Designing an antibody Fv against a bacterial SUI1 domain-containing protein

The target is a bacterial SUI1 domain-containing protein: MNNSRLVWSSDGGDLRKKRAGGTSTVDESTLQLKVRRLTSGKGRTVIEITGLPRNKSWCKDLASQLKKGLGTGGAYKDDFIEIHGEKLEQVTSMLDDRSLKWKKTGG

The starting Fv, numbered sequentially along each chain, is: VH: EVQLQQSGAELVKPGASVKLSCTASGFTITFFRIHWVKQRPEQGLEWIGRIDPQLDDTKYDPKFQGKATITADTSSNSAYLQLSSLTSEDTAVYYCSRQEGDKPLDYWGQGTLVTVSA VL: DIQMTQSPSSLSASLGGKVTITCKASQDIFERVAWYQHKPGKGPRLLIHYASILEPGIPSRFSGSGSGRDYSFSISNLEPEDIATYYCLQSYSGRTFGGGTKLEIK

This is the structural model for those sequences.
């Protein structure tokens, strides 16, 4: 009972989102997202997320949440999610808040 | 062994339609995206589009909107490319290829020659 | 929308030599580039992905490098079976092939 608080609070504000269920068609416990920081030759940085489930609406929803929560640009680009800026710590913190498994990859 | 077997060469008249097939063996297309690529004589490769058969979701290069239709039939483990309103610009070899997850296009079919001639 | 400018369009080289082919993207593609070998009558063969990662079974005399917009592909110790057309492919936004490079052995 004491550990069910998080589920209840996540339900209270957005029942349509939970019931519409990116999570109900994606078993998030099986995911191991891959997160890496990439820099261009001109100093532009992006955070790339791969290891995505084969669920378009889930991926678009995650990209939207990250963009909105961090106040930055980004997109779901079919093969990956991209978040603009030096946002590695913030992106991984948001994944943790959603209880999504991830590991840092690449250089 | 992973293979993509494509249907045989086609000789077709302008204005007609043609449907090309790409049949997988050694894997189940449901869990992969299937891509189609065009190569005109003496020219390079052009990406046409792809289908995710599990989601029945397609994407096309804008140049091929209205020209190409990609479908899949998971029961026959096959993907298809339909080309409509054929012109001489559609004379080409057409390739299918597969993609697992976020990986590159690793296996390709042998190609199908389509010749559009009056 | 991304243009891939591949150079040169053709080249001729000696057995045992080394060649280098380049692709320049119209924008940053963050190493989302693959290199393919294409021989007549066959489908393209994947050699390298993610700019520099060699595919299993591909000889180490093939290599790739680059970042940002600028990418290179090299074949060292050229062999007769390397006669082919080579293509880069970006997969960062949509998919765009470079124009190809015909390699001939003189």

All structures and changes in binding described here are computed, not measured.

What does VH D52V do to the starting design, our first baseline? It causes a large predicted loss. The CDR-H2 aspartate forms a salt bridge with target R54, which the uncharged valine only grazes. Losing that charge pair is the likely cause, although nearby contacts also rearrange.

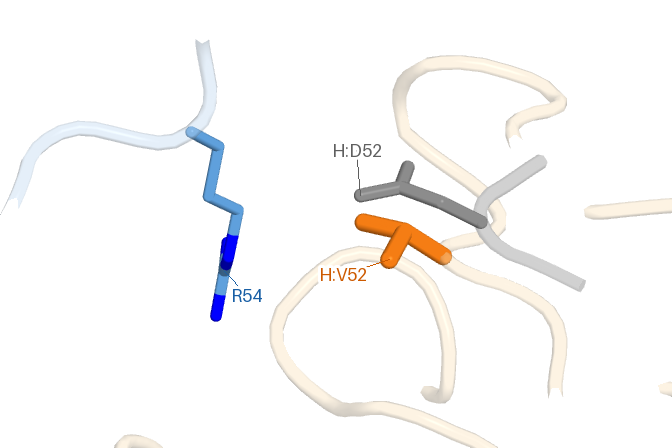
VH D52V with target R54, showing the old side chain in gray, the new in orange and the target in blue. Dashes in these pictures mark polar contacts in a single prediction; the text goes by what most predictions agree on, which may be fewer bonds.

How does VH Q54L fare in the same loop? Predicted affinity rises, and this design becomes the baseline. Glutamine both hydrogen-bonds to target R54 and rests against it, while leucine keeps only the packing. A nonpolar side chain may better suit the hydrocarbon part of the arginine.

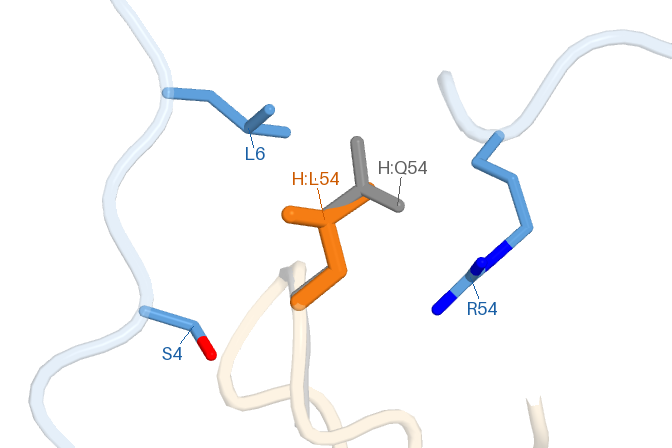
VH Q54L with target S4, L6 and R54, the old binder overlaid on the new pose.

What comes of enlarging a CDR-L1 ring with VL F30W? Predicted affinity holds level, so the baseline stands. Phenylalanine lies against target L38, T39, S40 and V46, and tryptophan also reaches R44 and T45. The wider coverage brings no clear benefit by itself.

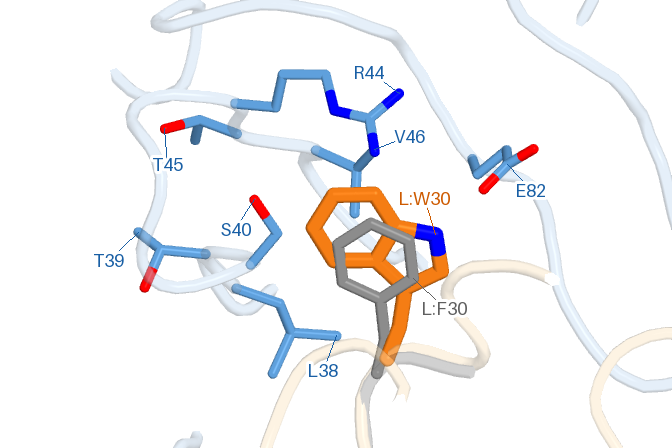
VL F30W with target L38, T39, S40 and R44 to V46.

Does VL G94L in CDR-L3 make a difference? The modelled interaction is about as strong as before, and the substitution is set aside. Neither residue makes lasting contact with the target, though VH D102 gains a hydrogen bond to target T50.

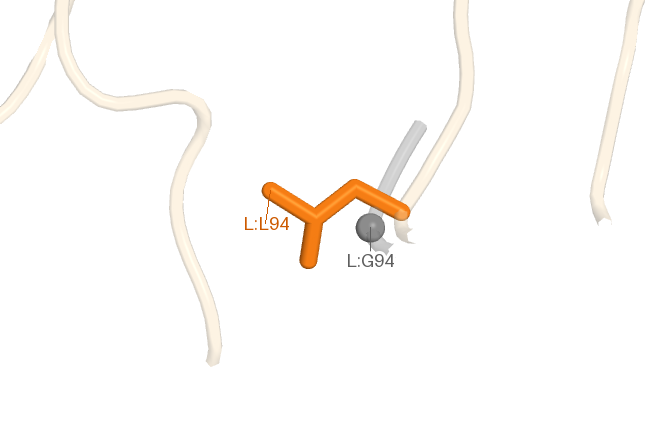
VL G94L, with no target residue near enough to show.

What happens when VH P53L, VH D57G and VL S91G come together? The result is a predicted loss. Glycine at VH 57 gives up a salt bridge to target K56, the other two positions touch the target lightly at most, and the binder moves. The missing bridge is plausibly costly, but this design cannot separate the three effects.

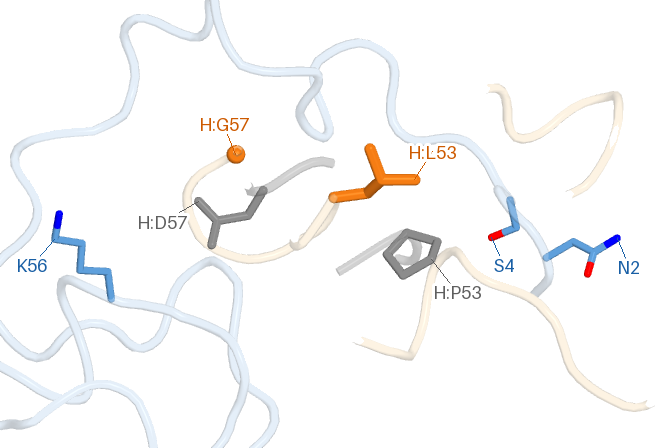
VH D57G and VH P53L with target N2, S4 and K56.

And VH P53E alone? The modelled interaction gets weaker. Proline has no regular target partner, and glutamate only brushes target R54, yet the binder repositions and VL Y50 loses its hydrogen bond to target E48. The rigid proline may help shape CDR-H2.

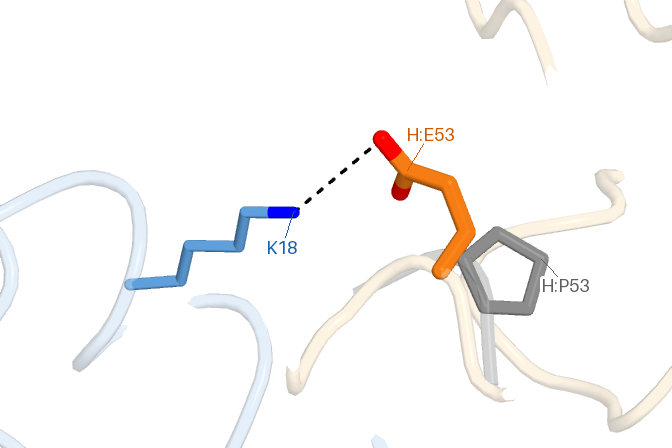
VH P53E with target K18, the old binder overlaid on the new pose.

What follows from VH R50H in CDR-H2? Predicted affinity falls. Histidine, shorter and mostly neutral, does not reproduce the arginine's salt bridge to target D78. In the altered pose VH R33 also lets go of that aspartate, suggesting that the two arginines hold it jointly.

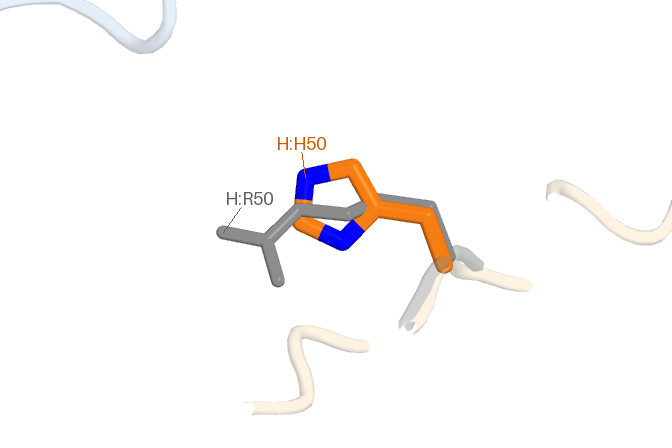
VH R50H, the old binder overlaid on the new pose, with no target residue close enough to draw.

How does an aromatic ring do in CDR-H1, with VH R33Y? Predicted affinity falls sharply. Arginine forms salt bridges with target D78 and D79 and hydrogen-bonds to the D78 backbone, whereas tyrosine merely leans on D78. This acidic loop appears to need a positive partner.

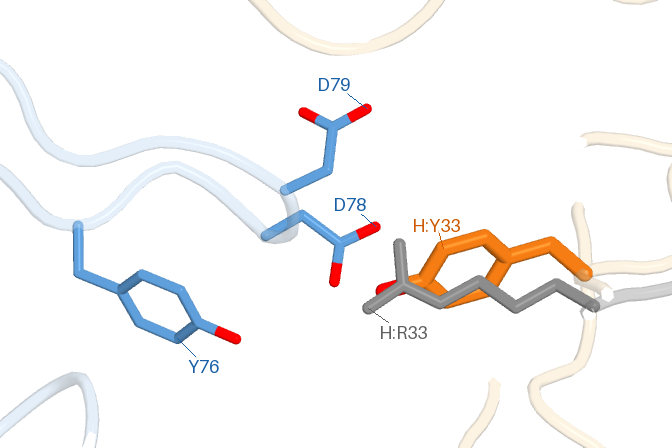
VH R33Y with target Y76, D78 and D79.

What does VH D57G do by itself? It brings a large predicted loss. Glycine removes a possible repulsion from target D78, but also the salt bridge to target K56, and the binder settles differently. The bridge probably matters more, and glycine may also loosen the loop. Why the earlier combination containing this substitution suffers less is unclear.

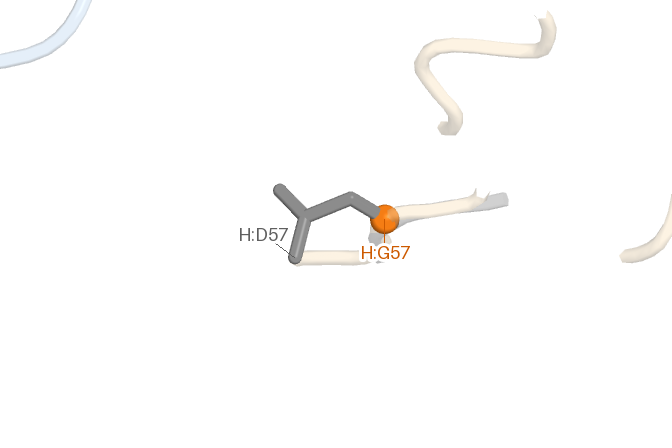
VH D57G, the old binder overlaid on the new pose, with no target residue within drawing range.

What about VH F31M, VH D57Q and VL D28Q? The modelled interaction gets much weaker. VH 31 stays marginal, but the glutamines give up salt bridges, from VH 57 to target K56 and from VL 28 to target R44. VH K59 also parts from target D78. Polarity seems a poor replacement for charge, though no single substitution can be blamed.

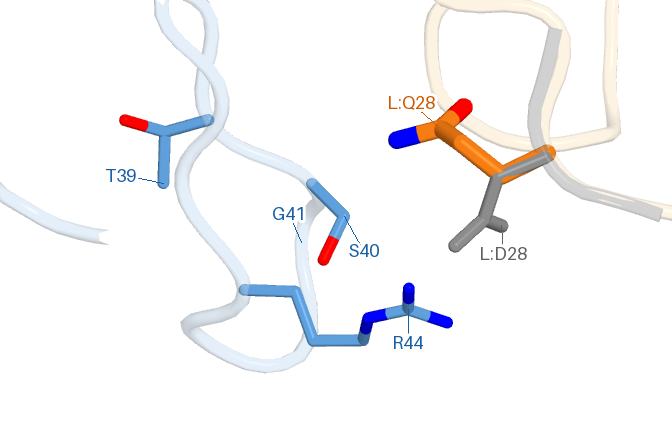
VL D28Q with target T39, S40, G41 and R44.

Where does VH D52Y lead? It gives a large predicted loss. Tyrosine is bulky and lacks the charge that pairs aspartate with target R54. The binder cannot be placed reliably, so its new contacts are unknown.

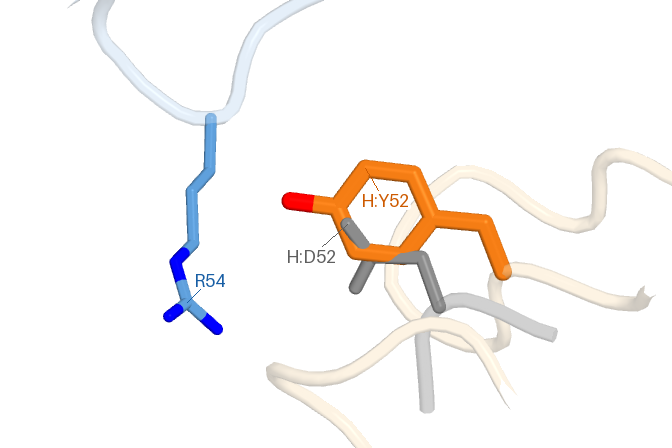
VH D52Y with target R54.

How do VH F31L, VH I51V and VH L55F work together? Predicted affinity is essentially unchanged, and the baseline stays. The first two positions have little or no target contact. Phenylalanine at VH 55 keeps the packing against target R54 and adds N55, perhaps offsetting the lost bridge between VH K59 and target D78.

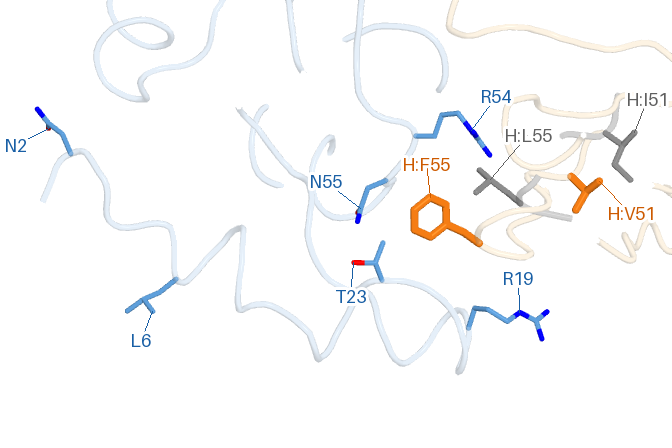
VH L55F and VH I51V with target residues including R54 and N55.

What is the effect of VH D52Q, VH L55Q and VL Y92R? There is a predicted loss. In a changed pose, both glutamines hydrogen-bond to the target backbone, but the salt bridge to target R54 is gone. In CDR-L3, tyrosine's packing against target K77, F80 and E82 gives way to an arginine that pairs with E82 but sits near the positive K77. Either exchange could be responsible.

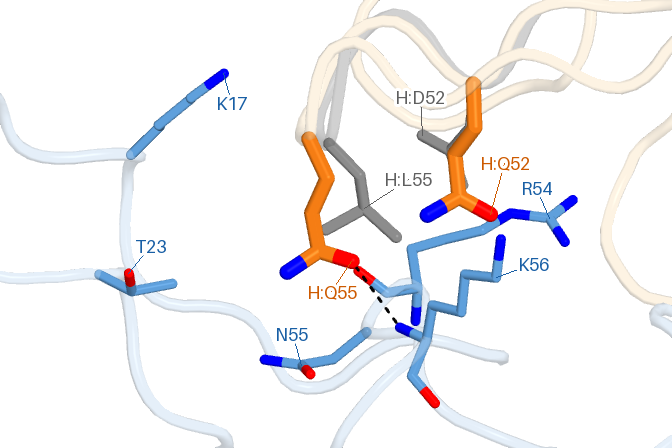
VH L55Q and VH D52Q with target R54, N55 and K56, the old binder overlaid on the new pose.

Does swapping one positive residue for another, VL R32K, matter? Predicted affinity hardly moves, and arginine remains in the baseline. Lysine keeps this CDR-L1 position's salt bridge to target E48 and its contact with F80, although the binder shifts and VL E31 loses its bridge to target R36. Either long, positive side chain seems to serve.

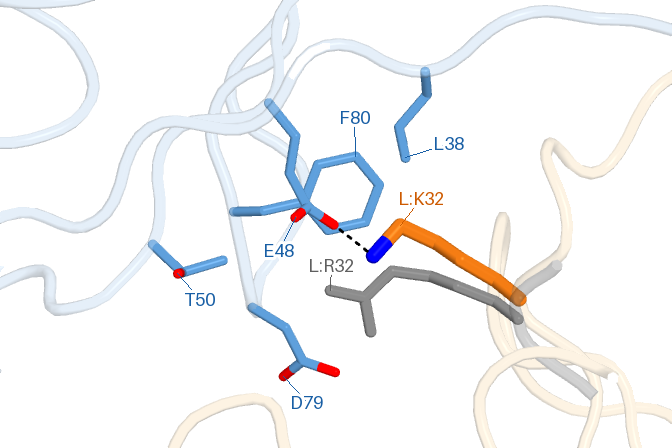
VL R32K with target residues including E48 and F80.

What if VH F31V is combined with VL F30W and VL G94L? This design gives a predicted gain, and all three substitutions enter the baseline. VH V31 makes a backbone hydrogen bond to target R54, which phenylalanine only skims. VL W30 again extends to target R44 and T45, while VL L94 still has no stable partner. In CDR-H3, VH D102 gains a salt bridge to target K34 and a hydrogen bond to T50, though VH K59 loses its bridge to target D78. Both VL substitutions are neutral alone, but the valine is never tested alone, so the gain may come from it or from the combination.

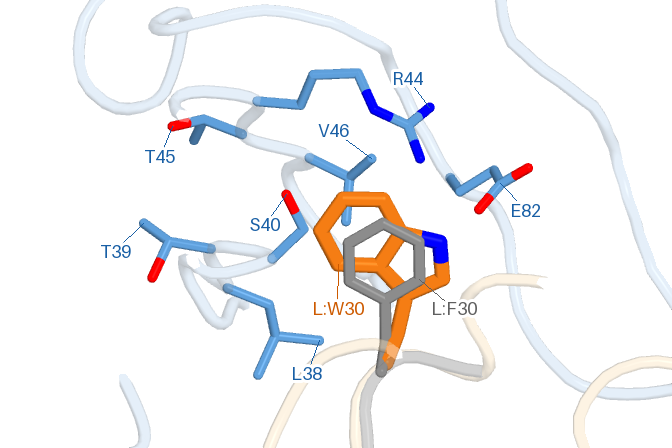
VL F30W with target L38 to S40, R44 to V46 and E82.

How does this baseline respond to VH R33Y, VH R50Y and VH D52Q? Predicted affinity falls steeply. The substitutions remove charges that pair with target D78, D79 and R54. No dependable pose emerges, but the outcome agrees with the earlier changes at these positions.

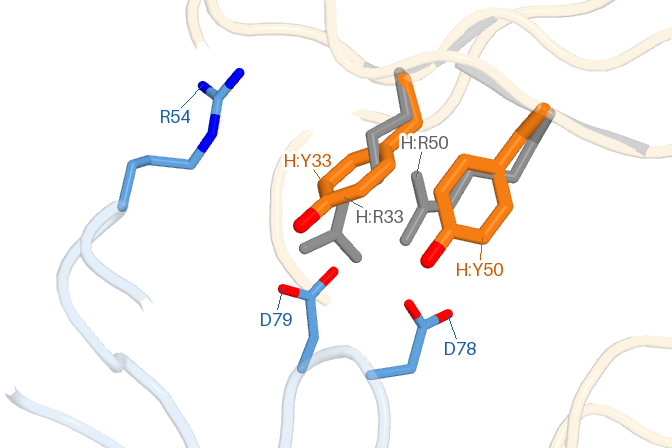
VH R33Y and VH R50Y with target R54, D78 and D79, the variant overlaid on the earlier design's pose.

What do VH D57K, VL E31N and VL Y50F do? The modelled interaction becomes far weaker. Lysine puts a positive charge beside target K56, replacing attraction with likely repulsion, and asparagine loses the salt bridge to target R36. Phenylalanine still lies against R36 as the binder repositions. The charge changes are the likelier causes, though neither is isolated.

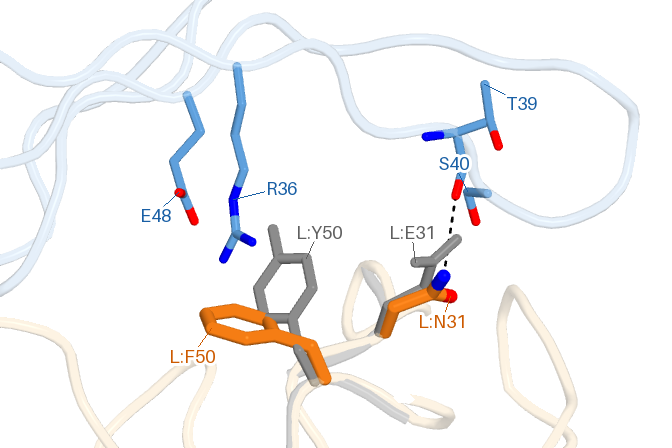
VL Y50F and VL E31N with target R36, T39, S40 and E48, the old binder overlaid on the new pose.

The best design carries VH F31V, VH Q54L, VL F30W and VL G94L, with a confidently modelled interface and a predicted gain over the start: VH: EVQLQQSGAELVKPGASVKLSCTASGFTITVFRIHWVKQRPEQGLEWIGRIDPLLDDTKYDPKFQGKATITADTSSNSAYLQLSSLTSEDTAVYYCSRQEGDKPLDYWGQGTLVTVSA VL: DIQMTQSPSSLSASLGGKVTITCKASQDIWERVAWYQHKPGKGPRLLIHYASILEPGIPSRFSGSGSGRDYSFSISNLEPEDIATYYCLQSYSLRTFGGGTKLEIK

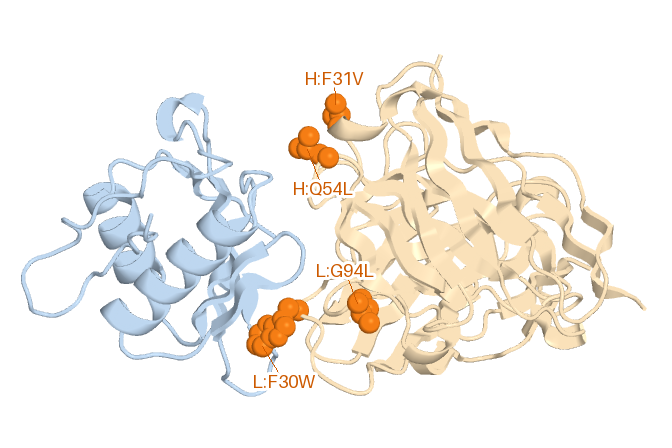
The final complex, with the target in pale blue, the binder in pale orange and side chains that differ from the start as orange spheres.

Against this target, the predictions chiefly favor matched charges: arginines at VH 33 and 50 facing the target's D78 and D79 loop, and aspartates at VH 52 and 57 facing target R54 and K56. VL 32 accepts arginine or lysine opposite target E48. The acidic VL D28, VL E31 and VH D102 pair with target R44, R36 and K34, respectively, though their individual worth is untested.

Around those charges, the predictions favor leucine at VH 54 against target R54, proline at VH 53, and VH V31 together with VL W30 and VL L94. An aromatic ring suits VL 30, over target L38 and V46, and less certainly VL 92, beside target F80. They weigh against neutralizing or reversing the central VH charges, and against assuming that a larger side chain helps simply because it touches more of the target.